The target is a NUDIX domain-containing protein from Streptosporangiales. The site combines a helix, the loop leading into it, and neighbouring strands and loops. The binder is a nanobody.

Target sequence: MLDGRHSVSVAGVVVDERGRALLMQRRDNGHWEAPGGILEQGESIVAGVQREVLEETGLLVTPVGLTGVYKNIVRSIVALVFRCTVDGGVLTPSEESKAFYWATVEEVRTLANEAFAVRVVDAMAHHATVPIRHHDGVRIIG

Starting nanobody: QVQLQESGGGLVQPGGSLRLSCAASGTIYIIELMGWYRQAPGKERELVASIFTSGLTVYAESVEGRFTISRDNVKNTLYLQMNSLKPEDTAMYYCRDQERGSWGQGTQVTVSS

A model of the two together, with the target as the first chain:
Amino acid sequence: MLDGRHSVSVAGVVVDERGRALLMQRRDNGHWEAPGGILEQGESIVAGVQREVLEETGLLVTPVGLTGVYKNIVRSIVALVFRCTVDGGVLTPSEESKAFYWATVEEVRTLANEAFAVRVVDAMAHHATVPIRHHDGVRIIG
Amino acid sequence: QVQLQESGGGLVQPGGSLRLSCAASGTIYIIELMGWYRQAPGKERELVASIFTSGLTVYAESVEGRFTISRDNVKNTLYLQMNSLKPEDTAMYYCRDQERGSWGQGTQVTVSS
Repeated sequence: MLDGRHSVSVAGVVVDERGRALLMQRRDNGHWEAPGGILEQGESIVAGVQREVLEETGLLVTPVGLTGVYKNIVRSIVALVFRCTVDGGVLTPSEESKAFYWATVEEVRTLANEAFAVRVVDAMAHHATVPIRHHDGVRIIG
Repeated sequence: QVQLQESGGGLVQPGGSLRLSCAASGTIYIIELMGWYRQAPGKERELVASIFTSGLTVYAESVEGRFTISRDNVKNTLYLQMNSLKPEDTAMYYCRDQERGSWGQGTQVTVSS
């Protein structure tokens, strides 16, 4: 159903002290992604990141900055992606997550498709400005 | 600016109990994620427990089963019930607005034999 509206999603790229990013493998499709999900009405953006990461990975995190904005032009989803550090919790599979991996930049590009890899790599790097990118769910378009 | 004010610390014998409180002021919004951290001398500040407005909680493994975090969403007030206290729990305890990153000034808990 096309109603002219967009969904907002949030994601937390959790980066450890070695500079590796946490990827999770989804149970439904086997794809590797940063933890994240749809932002609920009535919750703030930062709390939404914290909730999604906790629910999907068991980790409680501090988002330290917005690192990119990504629009899926096919599904009309705008994703807000944050770099995060771990405050606590224990890495635990969920109904949505099958496996976890602490990935280097090169491993992220191997494990995730271009659209989902680029947002993780963006968060692992330092940028002068926050990137804004468009994709079709697989490839970056612009 | 959110201001956080802790209370309830003190000196207690091993096995005793304390209840910490943290009042938030300077905001009309409900703080969605709040928590308690602690710092012992010579150690890094560590998470003790956190709670969302929904009631979802996280505890450090070292305190699970002994400490209980709770909150009053209307008052933006955070609590920590600490039971079965051990000398290892001796630390400065800080309340934190984890959504915005603000810290309280801390309240000392000392567990001595």

Structures and changes in binding are computed predictions, with no measurement to confirm them. Numbering runs sequentially along each chain, without an antibody scheme. Each variant is made from, and compared with, the baseline, meaning the best design so far.

## F52R

Q: Can arginine replace the binder's Phe52 in CDR2?

A: The calculation strongly disfavors it. Phe52 lies against target Gln50, Arg51, Leu54 and Leu60, whereas the variant has no reliable placement. Losing the ring and bringing positive charge near Arg51 probably both hurt.

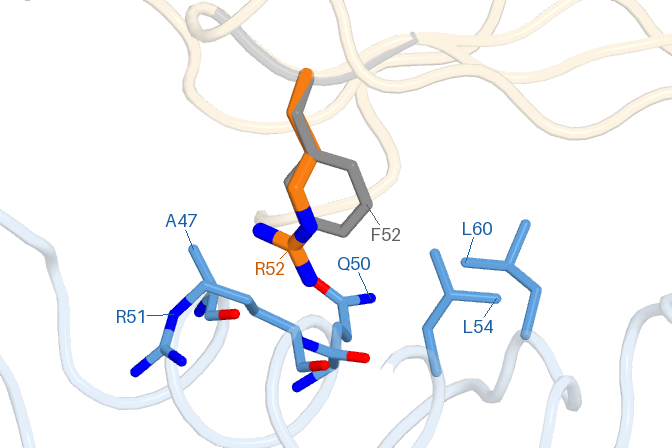
F52R overlaid on the baseline pose, with the old side chain gray, the new one orange, and target residues including Gln50, Arg51 and Leu54 blue. Only one of the repeated predictions is pictured each time, with dashes for its possible hydrogen bonds; the text counts only contacts that most of the models share.

## V58F+Q98R+R100T

Q: What if V58F in CDR2 joins Q98R+R100T in CDR3?

A: Binding is predicted to be much weaker. Baseline Val58 touches target Leu54, Gln98 makes a backbone hydrogen bond to target Gln50, and Arg100 has no steady partner. The variant's pose is uncertain, and no single replacement can be blamed.

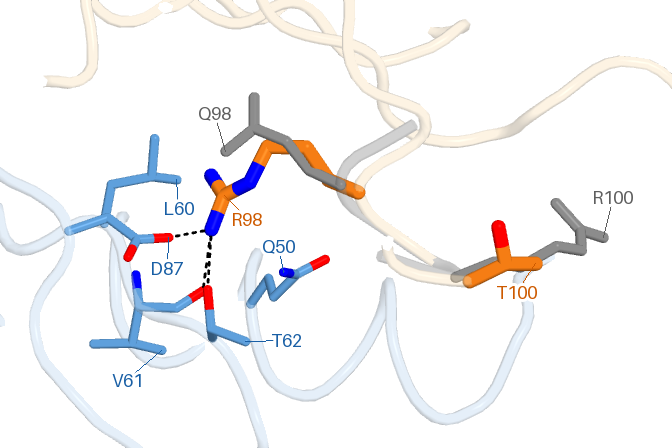
Q98R+R100T, with target Gln50, Leu60, Thr62 and Asp87.

## S50M

Q: How does methionine fare at the binder's Ser50 in CDR2?

A: The modelled interface deteriorates sharply. Serine only grazes target Leu60, and with methionine the model cannot settle on a pose. There may be too little room for a long side chain.

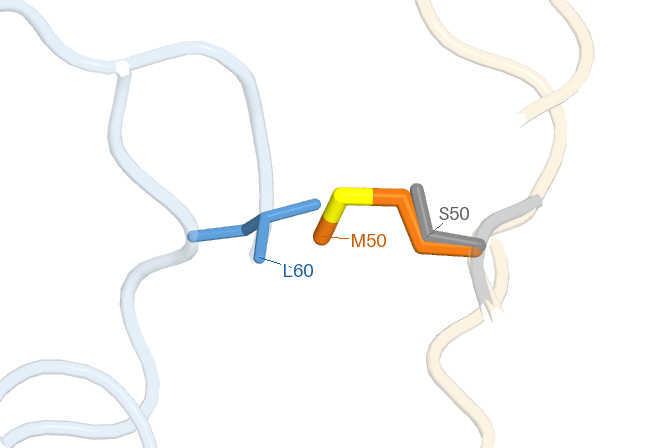
S50M overlaid on the baseline pose, beside target Leu60.

## E32D+L33G+F52Y

Q: What follows from E32D+L33G in CDR1, together with F52Y?

A: By the model, this variant is far less likely to bind. Baseline Glu32 meets target Glu43, Ser44 and Ala47, while Leu33 and Phe52 both rest on target Gln50. Shortening two side chains and adding a hydroxyl leaves no dependable pose, and their effects cannot be separated.

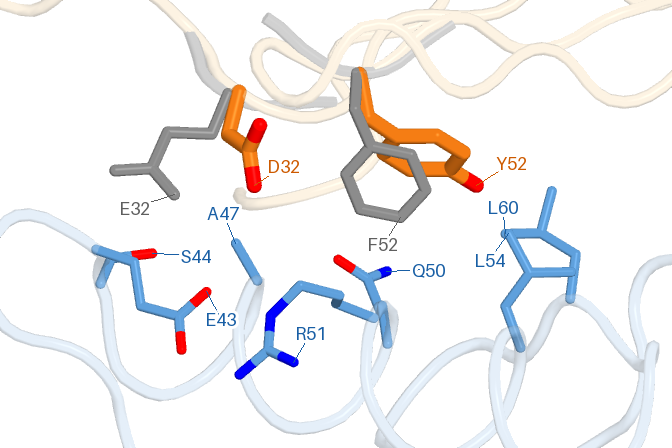
E32D+F52Y overlaid on the baseline pose, with target Glu43, Ser44, Gln50 and Leu54.

## F52S+R96S+E99I

Q: And F52S, with R96S+E99I in CDR3?

A: This is heavily disfavored by the calculation. Baseline Arg96 forms a salt bridge with target Asp87, and Glu99 hydrogen-bonds to target Ser44 and touches Val46. Both charges go, along with the Phe52 ring, and any of these losses could explain the unresolved pose.

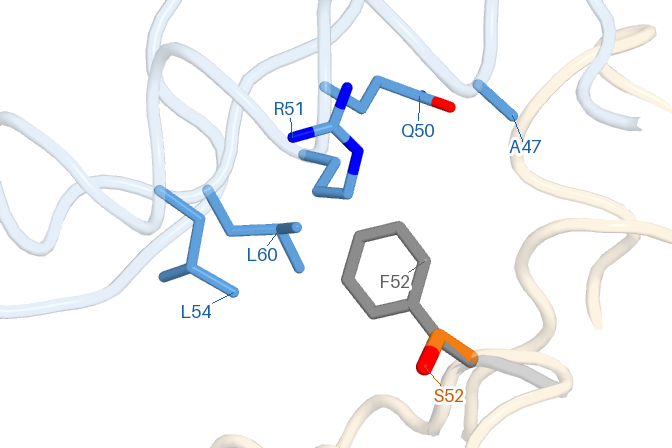
F52S overlaid on the baseline pose, with target Gln50, Arg51 and Leu54.

## V58I

Q: What does isoleucine do at the binder's Val58?

A: Predicted binding is about the same, so the baseline stays. Ile58 keeps the contact with target Leu54 and also reaches Leu60. The extra carbon appears to fit this hydrophobic patch without clear benefit.

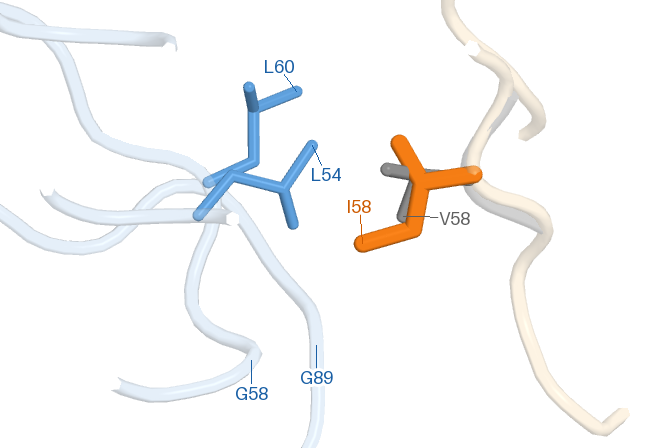
V58I, with target Leu54 and Leu60.

## L33F+F52L+R96E

Q: Suppose binder Leu33 and Phe52 swap side chains, and Arg96 becomes glutamate?

A: The variant is predicted to bind far more weakly. No trustworthy pose emerges. Glu96 could repel target Asp87, the former salt-bridge partner, but altered packing around target Gln50 may matter too.

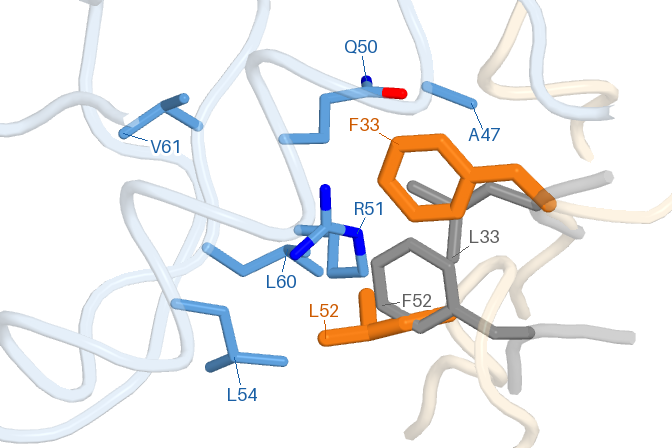
L33F+F52L overlaid on the baseline pose, with target Gln50, Leu54 and Leu60.

## L56F

Q: Can phenylalanine stand in for the binder's Leu56 in CDR2?

A: The modelled interface deteriorates greatly. Leu56 sits against target Leu54, while the variant cannot be placed with confidence. Both side chains are hydrophobic, so size or shape is the likely problem.

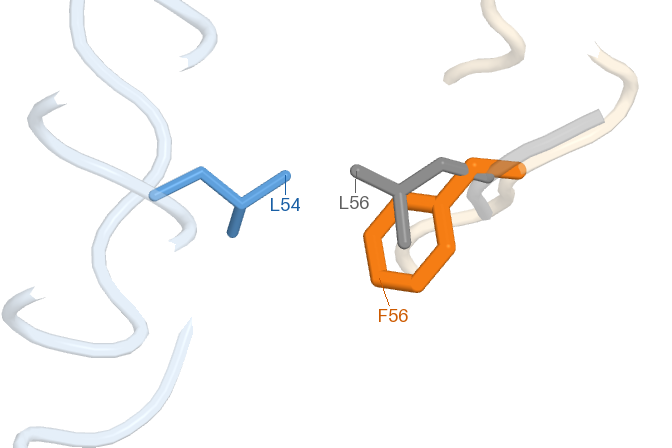
L56F, beside target Leu54.

## R96H

Q: What happens with histidine at the binder's Arg96?

A: It is predicted to bind more weakly. The salt bridge to target Asp87 disappears, and His96 finds no lasting contact. Histidine is shorter and mostly neutral, so it probably lacks both reach and charge.

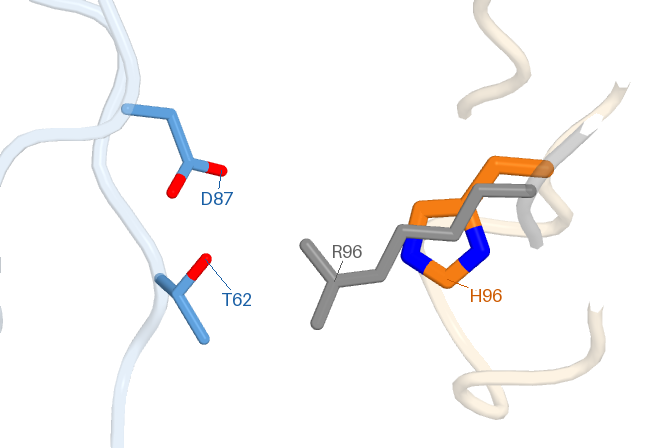
R96H, with target Thr62 and Asp87.

## F52V

Q: How does valine serve at the binder's Phe52?

A: Binding becomes much less likely, by the model. The ring's packing on the target helix gives way to an uncertain pose. Valine adds no charge, which suggests that this position needs a broad surface as well as hydrophobicity.

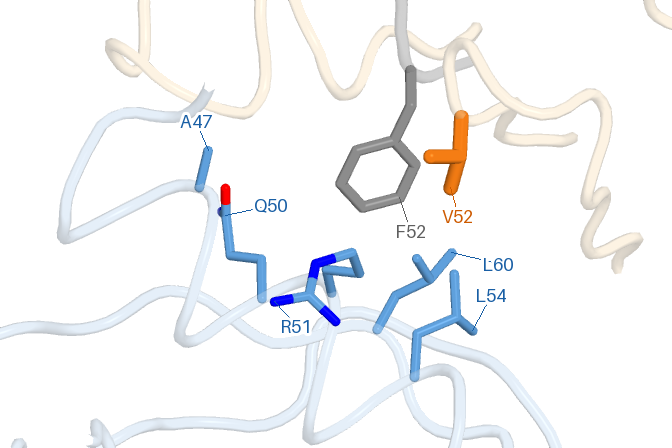
F52V, with target Gln50, Arg51, Leu54 and Leu60.

## L33T+L56R+R96N

Q: What about one replacement in each CDR, L33T+L56R+R96N?

A: The calculation disfavors it by a wide margin. The leucines touching target Gln50 and Leu54 become polar or charged, and the charge facing Asp87 is removed. Without a reliable pose, their shares in the result are unknown.

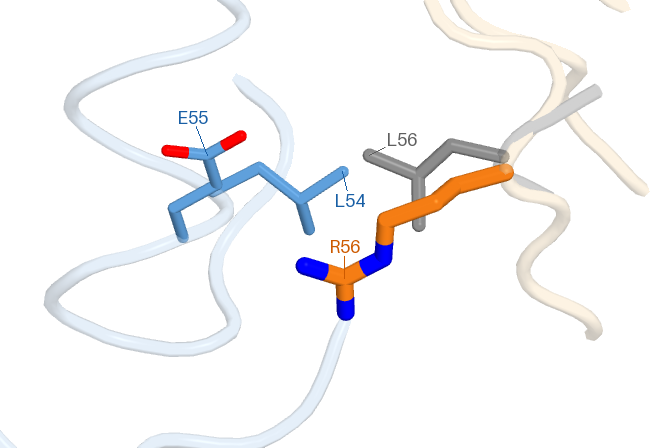
L56R overlaid on the baseline pose, with target Leu54 and Glu55.

## S50A+F52N+Q98S

Q: How do three smaller side chains, S50A+F52N+Q98S, perform?

A: Predicted binding weakens greatly. The old residues lie by target Leu60 and the helix, and the new contacts cannot be read reliably. Earlier single replacements make the loss of Phe52 a suspect, though this variant does not isolate it.

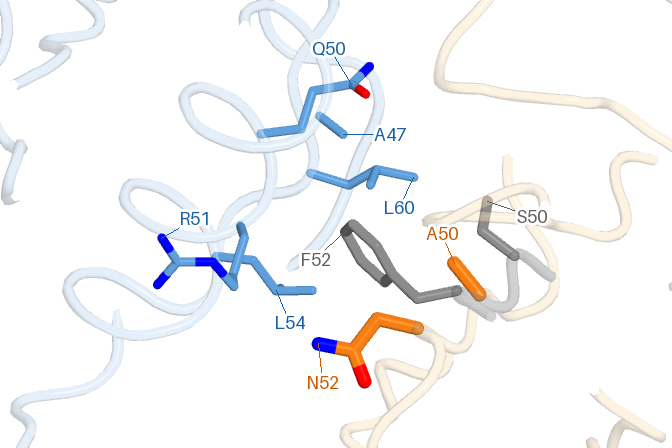
S50A+F52N, with target Gln50, Leu54 and Leu60.

## E32S

Q: What does serine do at the binder's Glu32?

A: The modelled interface deteriorates. Glu32 sits near the like charge of target Glu43, yet packs against Glu43 and Ala47 and hydrogen-bonds to the Ser44 backbone. Ser32 merely brushes Ser44 and Ala47, so lost reach seems to outweigh any relief from repulsion.

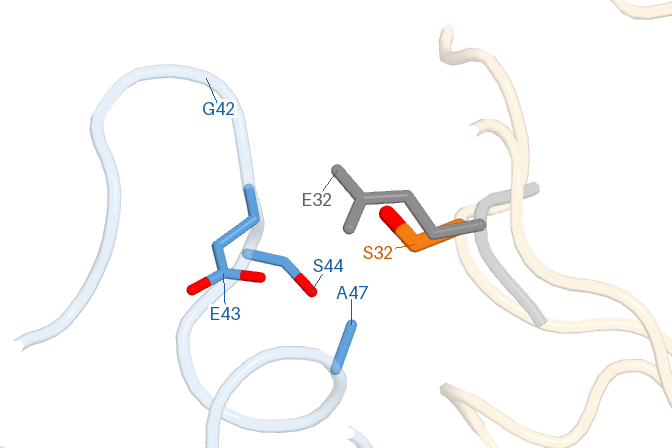
E32S, with target Glu43, Ser44 and Ala47.

## S50D

Q: And aspartate at the binder's Ser50?

A: It is strongly disfavored by the calculation. Serine's light touch on target Leu60 gives way to no clear pose. Burying a charge is probably costly and, as with methionine, space may be short.

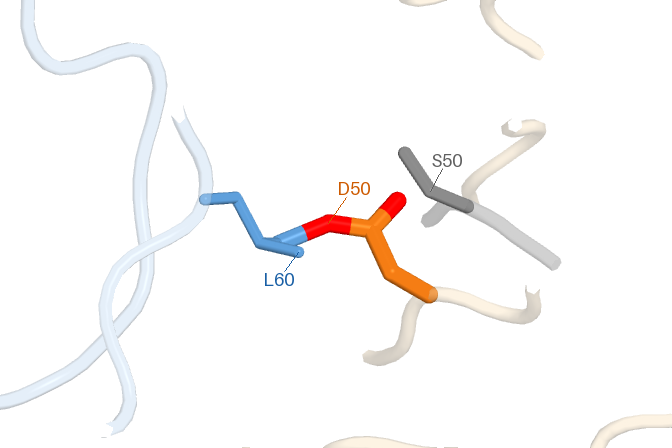
S50D, beside target Leu60.

## Q98T

Q: Does threonine suit the position of the binder's Gln98?

A: Predicted binding is essentially unchanged, and the starting design remains the baseline. The hydrogen bond to target Gln50 survives, presumably because it uses the binder's backbone. New contacts elsewhere, with target Leu60, Gly88 and Val90, bring no evident gain.

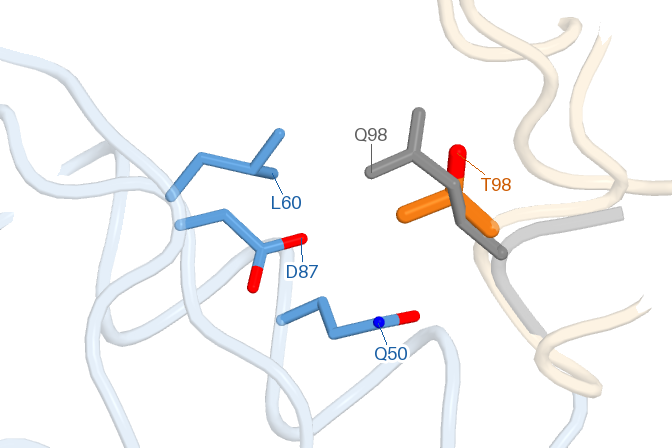
Q98T, with target Gln50, Leu60 and Asp87.

## V58I+Q98N+G101N

Q: What if V58I comes with Q98N+G101N in CDR3?

A: This variant is predicted to bind more tightly and becomes the baseline. Ile58 again adds target Leu60 to its Leu54 contact, Asn98 keeps the backbone bond to target Gln50, and binder position 101 still has no steady partner. Elsewhere, framework Tyr37 gains packing against target Asp87, and Arg96 gains a hydrogen bond to target Thr62. V58I alone is neutral, so the credit belongs to the combination.

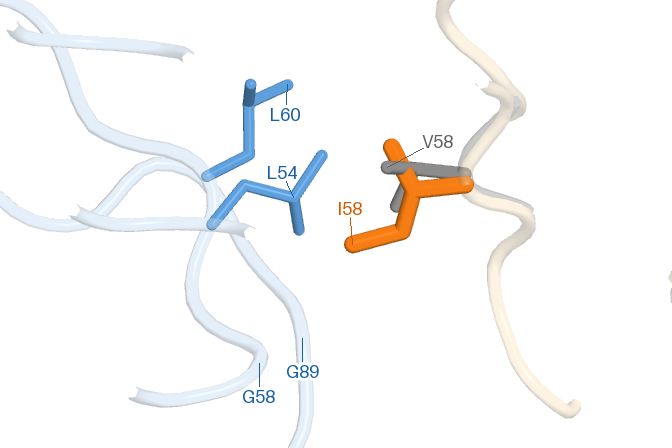
V58I, with target Leu54, Gly58, Leu60 and Gly89.

## E32Q

Q: How does glutamine fare at the binder's Glu32?

A: The modelled interface improves, and E32Q joins the baseline. Gln32 retains packing with target Glu43, Ser44 and Ala47 and the bond to the Ser44 backbone, and adds one to the Gly42 backbone. The amide probably suits this loop because it keeps glutamate's reach, sheds its charge and can donate hydrogen bonds.

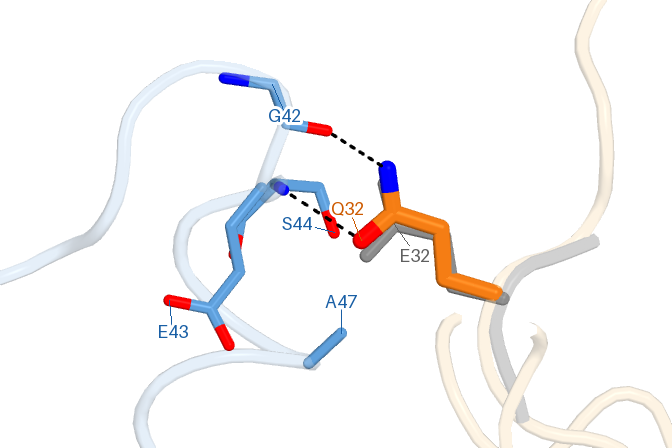
E32Q, with target Gly42, Glu43, Ser44 and Ala47.

## I28T

Q: What does threonine do at the binder's Ile28 in CDR1?

A: The calculation favors it, and it is kept. Neither residue touches the target steadily, so the contacts do not explain the gain.

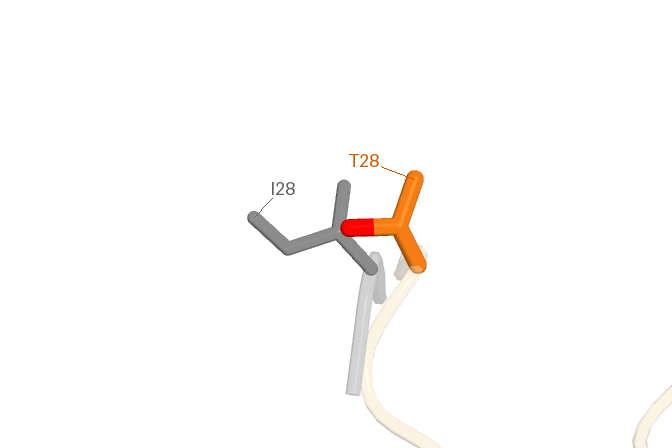
I28T, with no target residue close enough to draw.

## The final design and its interface

The best design carries I28T+E32Q+V58I+Q98N+G101N. The calculation strongly favors it over the start, and its interface is modelled with confidence.

Final nanobody: QVQLQESGGGLVQPGGSLRLSCAASGTTYIIQLMGWYRQAPGKERELVASIFTSGLTIYAESVEGRFTISRDNVKNTLYLQMNSLKPEDTAMYYCRDNERNSWGQGTQVTVSS

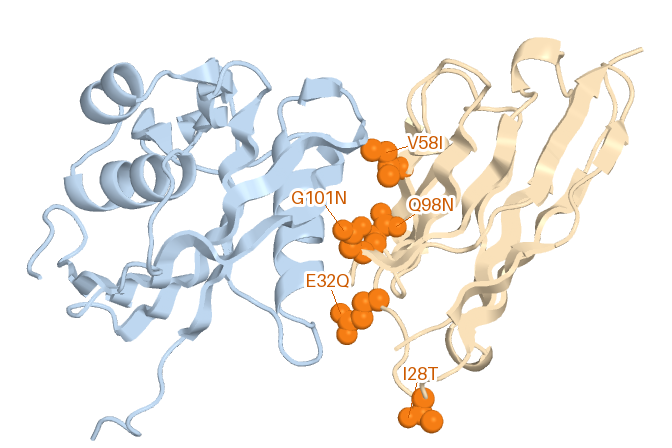
The final complex, with the target pale blue, the binder pale orange and side chains that differ from the start as orange spheres.

Against the target helix, the predictions favor a closely fitted hydrophobic patch on the binder: Phe52 on Gln50, Arg51 and Leu54, flanked by Leu33, Leu56 and Ile58, which also reaches target Leu60. At the strands, they favor the long, positive Arg96 for target Asp87 and Thr62, with framework Tyr37, Leu47 and Glu61 making supporting contacts. At the loop from target Gly42 to Ser44, they favor the long, neutral amide of Gln32, with binder Glu99 also bonding to Ser44. Binder position 98 works through its backbone and accommodates glutamine, threonine or, in combination, asparagine.

The predictions argue against a small or charged residue at binder position 52, bulk or charge at 50, phenylalanine at 56, a short side chain at 32, and losing the salt bridge at 96.